# Substitutions in a nanobody against a UPF0235 protein

A glycine sits between two leucines, just past the end of a helix, in UPF0235 protein UV02_C0005G0003 from Candidatus Kuenenbacteria. With no side chain, it leaves the backbone open to an approaching binder, here a 123-residue nanobody (VHH). Every structure and binding effect described below was computed, and none was measured.

The target sequence, which may be one domain of the protein: MIIKAKVTPKAKVNKVTQLDDTHFEIHTMAAPDKGKANDAMIKLLAKHLGLSPSSFNIIKGATSRHKLVRIK

The starting nanobody: QVQLQESGGGLVQAGGSLRLSCTTSGLTSNLVVISWFRQAPGEEREFVGAIYWRISRTDYADSVKGRFTISRDNAKNTFYLQMNSLKTEDTAVYYCAARDVYGSTDRYAMDYWGQGTQVTVSS

Computed backbone of the complex, before any changes:
Amino acid sequence: MIIKAKVTPKAKVNKVTQLDDTHFEIHTMAAPDKGKANDAMIKLLAKHLGLSPSSFNIIKGATSRHKLVRIK
Amino acid sequence: QVQLQESGGGLVQAGGSLRLSCTTSGLTSNLVVISWFRQAPGEEREFVGAIYWRISRTDYADSVKGRFTISRDNAKNTFYLQMNSLKTEDTAVYYCAARDVYGSTDRYAMDYWGQGTQVTVSS
């Protein structure tokens, strides 16, 4: 399953907004550094969906605010 | 608080079918996962399968894949475990469990548990 995630780093709060089954907006307090914001996004998505963080793999846009994420 | 109640357990011959129900009540708006677990006497509790509310996904343990199906009746907050091609090894107490969005994402760390329903598969 593939989802689209738009990530906003250095936000005032951590927040997930689900637009539909495959489109998500994530606000994270984490810094925009590639690893930090990406790790925070995965943890927030995992908690929102009730899945393990290990279920998520960024397949495209690792350095972009607009990402494709595979849920295995 | 959330309450879970299983029903539909009983005695069935090997090769038969049985459908379990899990009815959820209370403050259910933050639930994200419903899972089925089972426990045979003297054994650890074992994951059977899960259904996810916020995406179209179900997961099953390898031992039941292809034989068991989890489904949801959105109108009634009821979840089903359809068990087909039952084996004597499927004999256990079956539990419905739920995870809150604020809880752990560990598969076995569920926030709410039902009391269980016995399934006995005779040869």
């Amino acid at each position: 399953m593939i989802i689209k995630a738009k990530v906003t780093p250095k936000a005032k709060v951590n927040k997930v907004t689900q637009l539909d089954d495959t489109h998500f907006e994530i606000h994270t307090m984490a810094a925009p550094d590639k690893g930090k914001a990406n790790d925070a996004m995965i943890k927030l998505l995992a908690k929102h969906l009730g899945l393990s963080p290990s279920s998520f793999n960024i397949i495209k846009g690792a350095t972009s605010r607009h990402k494709l994420v595979r849920i295995k | 608080q959330v309450q879970l109640q299983e029903s539909g357990g009983g005695l069935v011959q090997a090769g038969g079918s049985l459908r379990l129900s899990c009815t959820t009540s209370g403050l259910t708006s933050n639930l994200v996962v419903i899972s089925w677990f089972r426990q045979a006497p003297g054994e650890e509790r074992e994951f059977v399968g899960a259904i996810y509310w916020r995406i179209s996904r179900t997961d099953y343990a390898d031992s039941v894949k292809g034989r068991f199906t989890i489904s949801r009746d959105n109108a009634k907050n009821t979840f089903y475990l359809q068990m087909n091609s039952l084996k004597t090894e499927d004999t256990a107490v079956y539990y419905c469990a739920a995870r809150d969005v604020y809880g752990s994402t560990d598969r076995y760390a569920m926030d709410y548990w039902g009391q269980g329903t016995q399934v006995t598969v005779s040869s």

Numbering runs sequentially along each chain and follows no antibody scheme. The glycine is the target's G50, with K47, H48 and L49 in the helix before it and L51 following it in a loop.

In the starting model, the binder's V32 and V33 in CDR1 rested against G50. In CDR2, Y52 lay against L51, R54 engaged Q18 and H48, I55 touched M1 and L49, and R57 reached past L51 to the backbone of K72, the last residue shown. In CDR3, R99 hydrogen-bonded to the G50 backbone and T105 touched L51.

Each variant was built on the best design up to that point, called the parent, and compared with it. All substitutions were in the binder.

## Y102N

Binding after Y102N was predicted to be stronger. The CDR3 tyrosine had only grazed the target's K47, whereas asparagine formed a hydrogen bond with it. A compact amide probably suited this polar residue better than a bulky ring that made little contact. This variant became the parent.

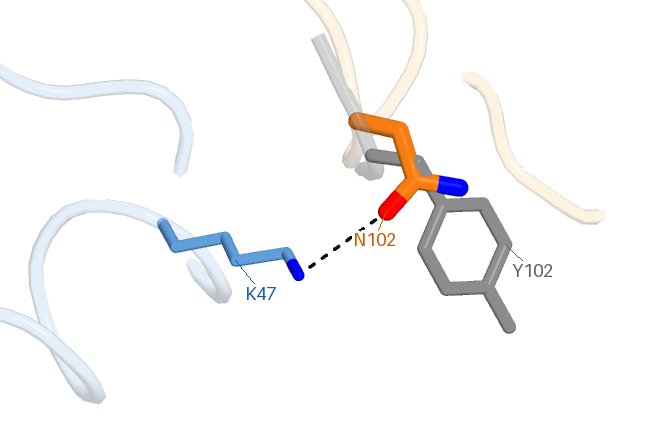
Y102N beside the target's K47, with the old side chain in gray, the new one in orange and target residues in blue. In every panel, a dashed line is a polar contact in that particular model; the text goes by what most predictions agree on, which may be fewer bonds.

## Y52R + I55Q

With Y52R + I55Q in place, the binder was expected to bind far worse, and it could not be placed reliably on the target. In the parent, these CDR2 residues covered the target's L51, M1 and L49. Putting charged and polar groups against those greasy side chains plausibly spoiled the fit, though the blame could not be divided. The parent stayed.

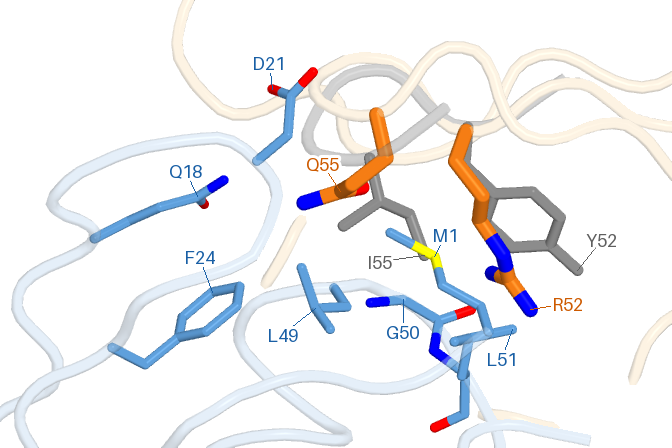
Y52R + I55Q laid onto the parent's pose, near the target's M1, L49, G50 and L51.

## V32L + I55T

V32L + I55T fell far short of the parent in the predictions and gave no dependable binding arrangement. The binder's V32 had been nestled against L49 and G50, where a longer leucine might not fit. Threonine at 55 offered less hydrophobic surface to M1 and L49. Either could have caused the loss, and neither was kept.

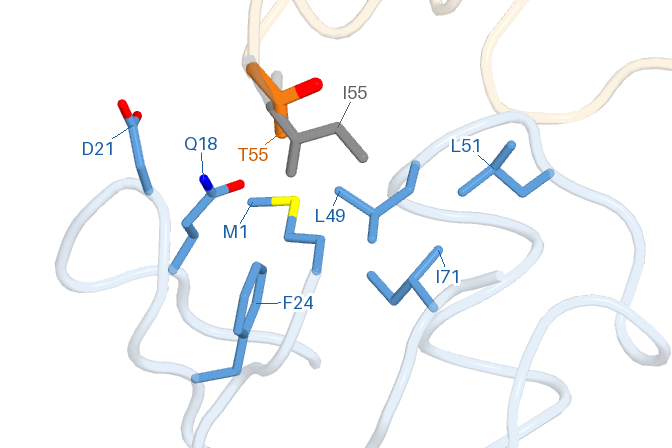
I55T laid onto the parent's pose, with target residues including M1, F24 and L49.

## Y52K

Predicted binding after Y52K was much weaker, with no trustworthy model of the complex. This time the change at 52 stood alone. Tyrosine had presented a broad ring to the target's L51, and a flexible, charged lysine was probably a poor cover for that leucine. Y52 stayed.

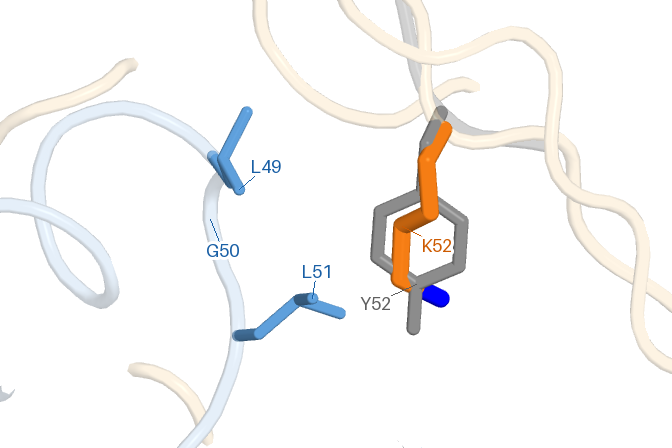
Y52K with the target's L49, G50 and L51.

## R54S

Carrying R54S, the binder looked far worse in the calculations. The CDR2 arginine had lain along the target's H48 and hydrogen-bonded to its side chain and backbone. Serine lost all of that, keeping only the bond from its own backbone to Q18. That bond was evidently not enough without a side chain reaching H48, and the substitution was dropped.

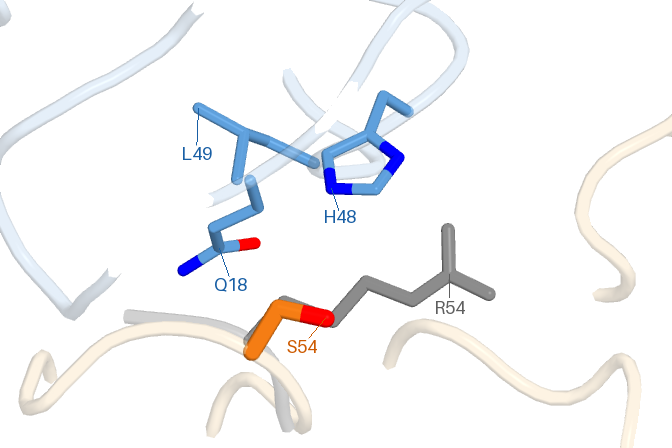
R54S with the target's Q18, H48 and L49.

## I55R

I55R was computed to underperform the parent by a wide margin, and its position on the target became uncertain. Isoleucine had sat against M1 and L49, with F24 nearby. Arginine is longer and costly to shield from water, which likely made it a bad match for this nonpolar patch. I55 remained.

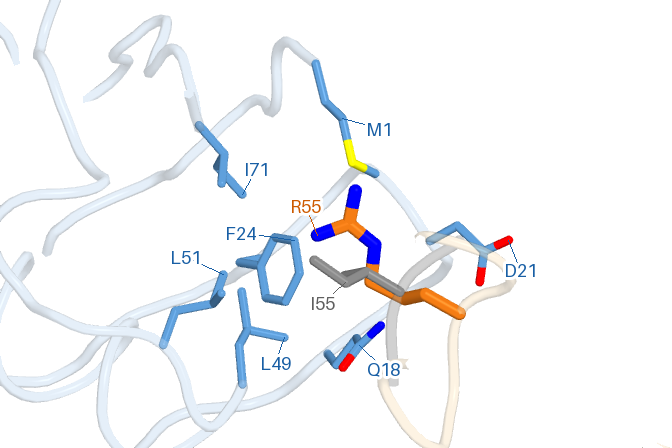
I55R laid onto the parent's pose, near the target's M1, F24, L49 and L51.

## R99Y

Binding after R99Y was predicted to be weaker. Tyrosine leaned on the target's G50 but gave up the arginine's hydrogen bond to that backbone. Other contacts disappeared too: the binder's V32 left G50, N102 lost its bond to K47, and T105 left L51. The ring may have pushed neighboring residues out of place. It was not carried forward.

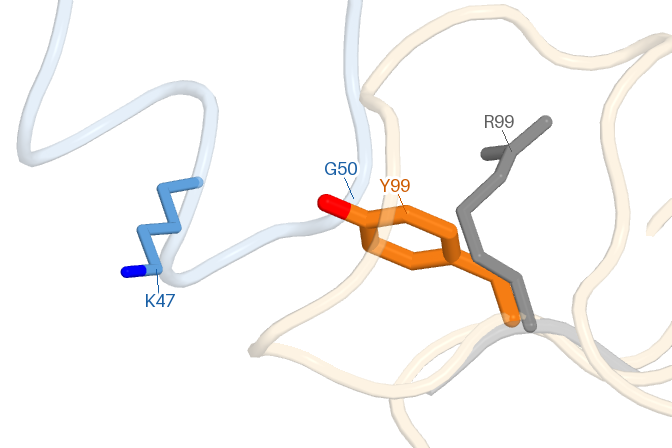
R99Y with the target's K47 and G50.

## R54K + N102G

With R54K + N102G, the binder was expected to hold the target less well. Lysine kept the positive charge, the backbone bond to Q18 and some contact with H48, but made none of arginine's hydrogen bonds to that histidine. Glycine at 102 lost the bond to K47 and only brushed it. Either loss could have mattered, and the parent was retained.

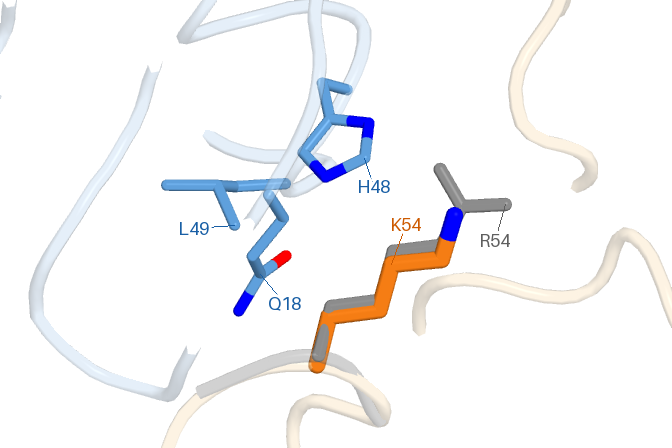
R54K with the target's Q18, H48 and L49.

## V32H + R54Y

V32H + R54Y trailed far behind the parent in predicted binding. Histidine at 32 lost contact with L49 but stayed against G50 and hydrogen-bonded to the K47 and G50 backbones. Tyrosine at 54, like serine earlier, kept only the backbone bond to Q18. Elsewhere, the binder's Y52 gained contact with G50 while V101 lost contact with K47. The new bonds apparently could not offset the losses, which again included H48. The pair was discarded.

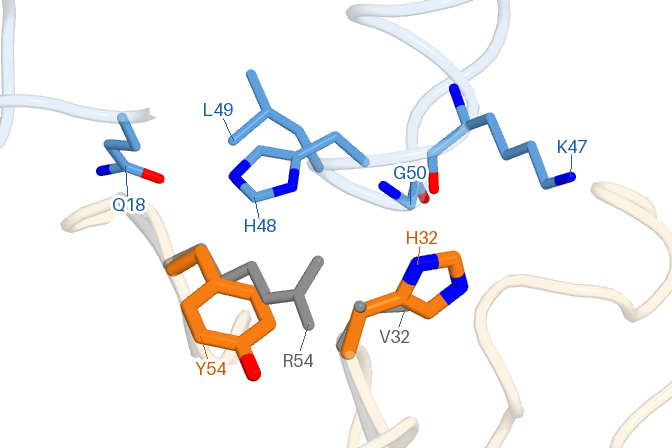
V32H + R54Y with the target's Q18, K47, H48, L49 and G50.

## I34L + R99K

Modelled binding after I34L + R99K was stronger. Position 34 in CDR1 made no lasting target contact before or after, and lysine at 99 only skimmed G50, where arginine had formed a hydrogen bond. The contacts did not explain the gain, and neither substitution could be credited alone. Still, the bond from R99 appeared dispensable. This variant became the parent.

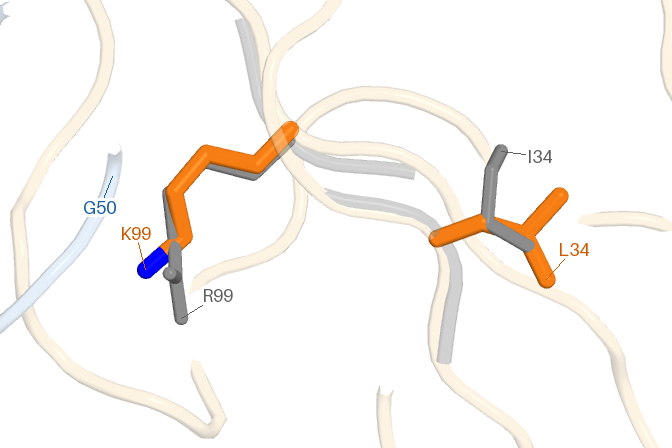
I34L + R99K with the target's G50.

## R57I

With R57I in place, the binder was predicted to bind far worse. The CDR2 arginine had rested on the target's L51 while hydrogen-bonding to the K72 backbone. Isoleucine kept L51 and added M1, and the binder's Y52 picked up G50, but the bond to K72 was gone. Extra hydrophobic contact seemed a poor exchange for a long, charged side chain near the end of the target chain. R57 stayed.

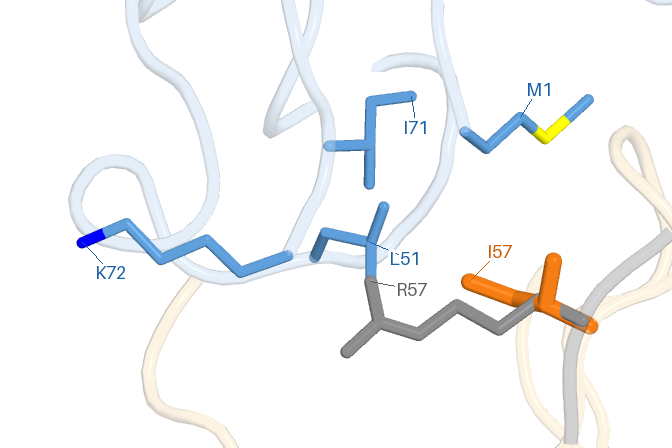
R57I with the target's M1, L51, I71 and K72.

## R57D

R57D was computed to perform far below the parent, and the binder adopted a different pose. In place of the contacts with L51 and K72, aspartate lay against the target's K4 and formed a salt bridge with it. Reversing the charge may have disfavored the original arrangement, and the new ion pair did not make up for it. The variant was set aside.

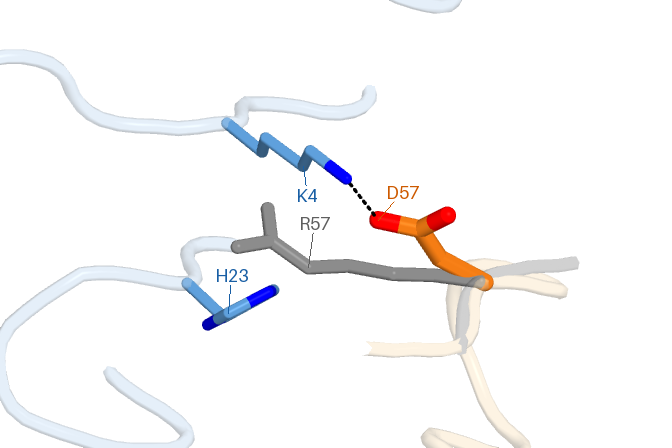
R57D with the target's K4 and H23, the old binder laid onto the new pose.

## R57Y

Binding after R57Y was expected to be much weaker. Tyrosine spread across the target's M1, L51 and I71 but lost the hydrogen bond to K72. The binder's S56 also gained a bond to D21, and K99 settled against G50. As with isoleucine, broader contact did not appear to replace what arginine supplied, so the parent stood.

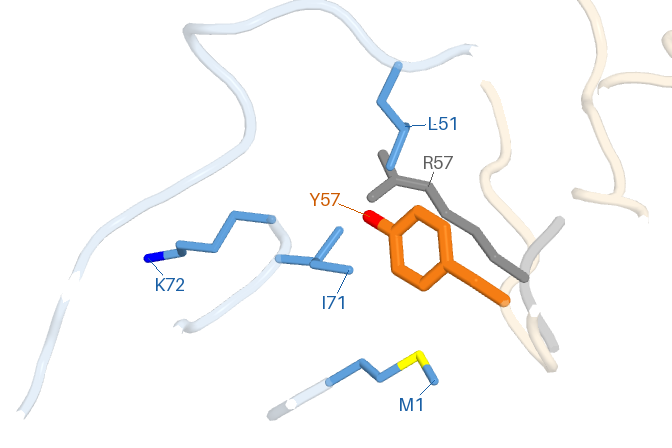
R57Y with the target's M1, L51, I71 and K72.

## R54F + I55T

Given R54F + I55T, the binder fared far worse in the predictions and had no convincing placement. Phenylalanine could not reproduce arginine's hydrogen bonds to the target's H48, and threonine reduced the nonpolar surface facing M1 and L49. Both positions had already proved sensitive on their own, so either may have been responsible. Neither change was kept.

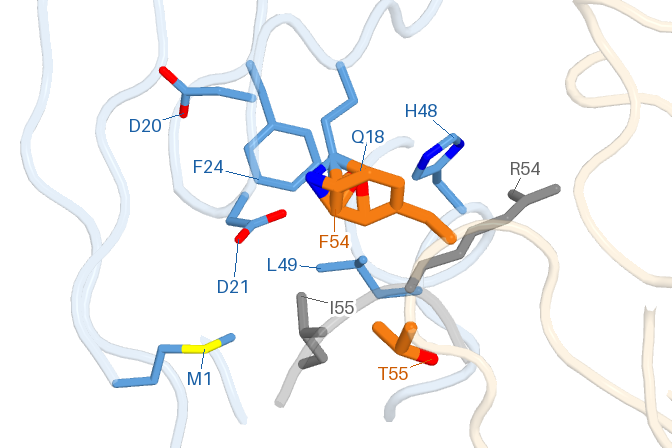
R54F + I55T with target residues including M1, Q18, H48 and L49.

## R57Y + V101P

R57Y + V101P lagged far behind the parent in computed binding. Tyrosine again touched M1, L51 and I71, and here it also hydrogen-bonded to the K72 backbone. In CDR3, V101 had rested against the target's K47 and H48, whereas proline made only a glancing contact with K47. Proline may have carried its own cost, or arginine's charge and shape may matter beyond the K72 bond. The parent was unchanged.

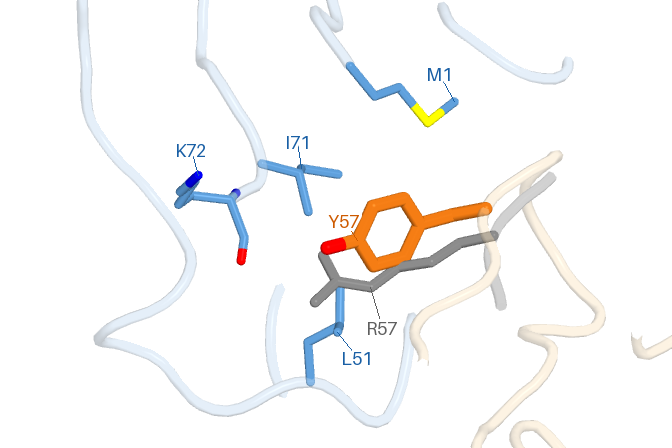
R57Y with the target's M1, L51, I71 and K72.

## V32Y + I55L

Predicted binding after V32Y + I55L was much weaker, and no reliable pose emerged. A tyrosine ring may have been too large for the place valine occupied against the target's L49 and G50. Leucine at 55 preserved hydrophobicity but changed the branching presented to M1 and L49. With both altered, it remained unclear whether leucine alone would be tolerated. The pair was dropped.

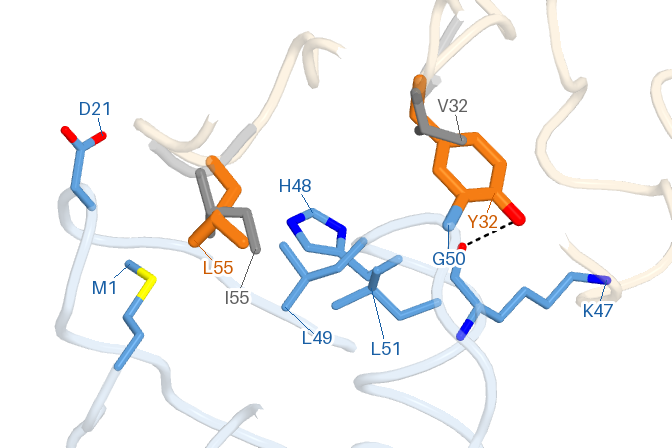
V32Y + I55L with target residues including M1, L49, G50 and L51.

## N30S + W53T

With N30S + W53T in place, the binder was expected to bind better. Neither position 30 in CDR1 nor position 53 in CDR2 touched the target consistently, before or after, so the contacts offered no explanation. Smaller side chains might have helped the loops settle, especially with 53 lying between Y52 and R54, but that is conjecture. Both substitutions passed into the new parent.

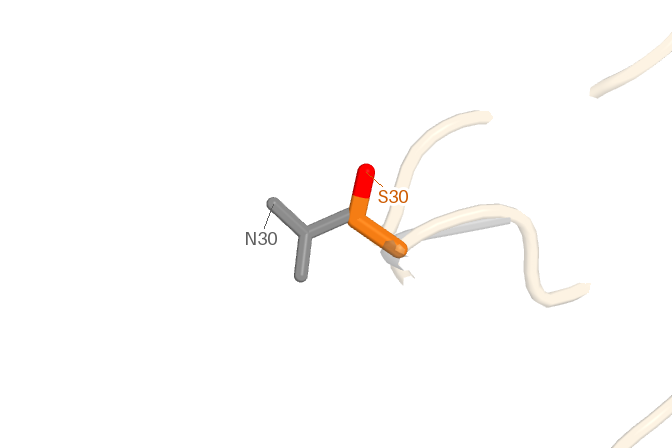
N30S, with no target residue close enough to be drawn.

## R57Y + V101S

R57Y + V101S underperformed the parent in the predictions. Tyrosine covered M1, L51 and I71 without the bond to K72, and serine at 101 left H48 and scarcely reached K47. The backbones of the binder's N102 and G103 gained hydrogen bonds to K47, and T105 met A46, while V32 lost G50. These CDR3 gains may have softened the loss relative to earlier R57Y variants, although the parent also differed. The variant was not kept.

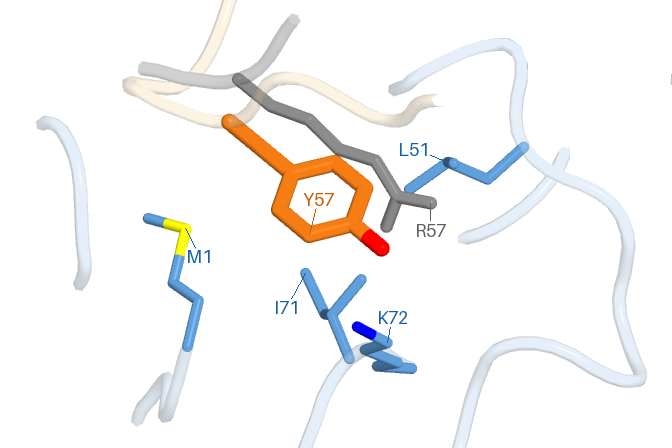
R57Y beside the target's M1, L51, I71 and K72.

## Y52M + K99R

Binding after Y52M + K99R was predicted to be weaker. Methionine preserved the contact with the target's L51, and arginine restored the hydrogen bond to the G50 backbone, where lysine had no consistent contact. The binder's S56 gained a bond to D21, but R57 lost contact with L51. Methionine may have supported the surroundings of L51 less well than a ring, though the return to arginine could also have contributed. The parent stayed.

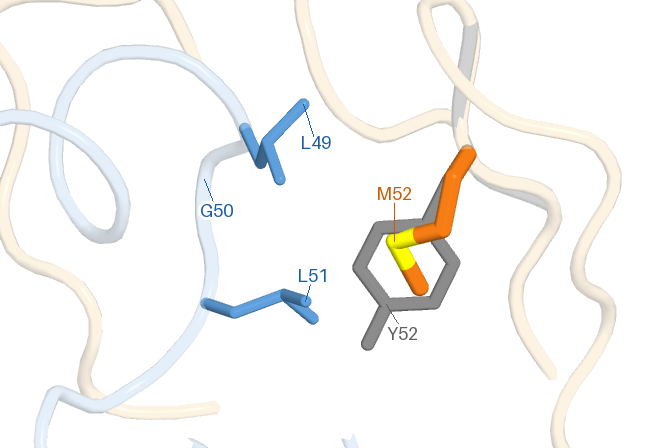
Y52M with the target's L49, G50 and L51.

## The resulting design

The best design overall came from the N30S + W53T step and carried N30S + I34L + W53T + R99K + Y102N. It was predicted to bind far better than the starting nanobody, with a confidently modelled interface. Of the five substituted residues, only N102 made a steady contact with the target.

Its sequence: QVQLQESGGGLVQAGGSLRLSCTTSGLTSSLVVLSWFRQAPGEEREFVGAIYTRISRTDYADSVKGRFTISRDNAKNTFYLQMNSLKTEDTAVYYCAAKDVNGSTDRYAMDYWGQGTQVTVSS

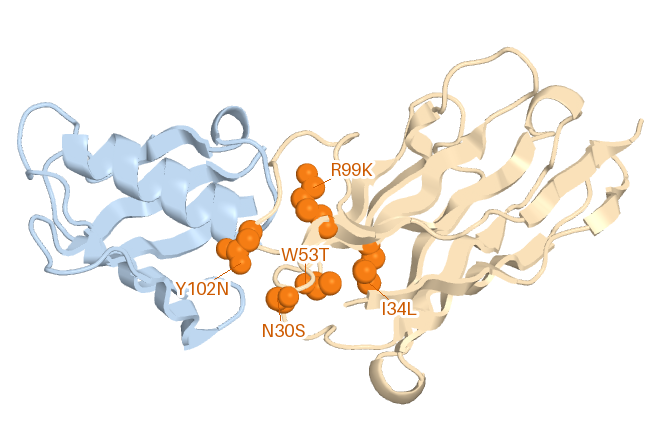
The whole final complex, with the target in pale blue, the binder in pale orange and the side chains that differ from the start as orange spheres.

## What this target wants from a binder

The predictions favor hydrophobic cover for the target's M1, L49 and L51, supplied by the binder's I55 and Y52, with T105 also touching L51. They favor keeping the small V32 and V33 against G50, although V32 was only changed alongside other residues and V33 was never varied.

Around that patch, they favor arginine at 54, which lay along H48 and hydrogen-bonded to it, and arginine at 57, which spanned L51 to reach the K72 backbone. On the helix, the preferred arrangement was V101 against K47 and H48, with the compact, polar N102 bonding to K47. Position 99 did not seem to need a hydrogen bond to G50.

The predictions argue against positive charge at 52 or 55, a tyrosine at 99, and replacing either CDR2 arginine, even when the replacement brings new contacts. They favor leaving the CDR2 contact residues intact and looking for gains at the edge of the interface and in the residues that adjoin it.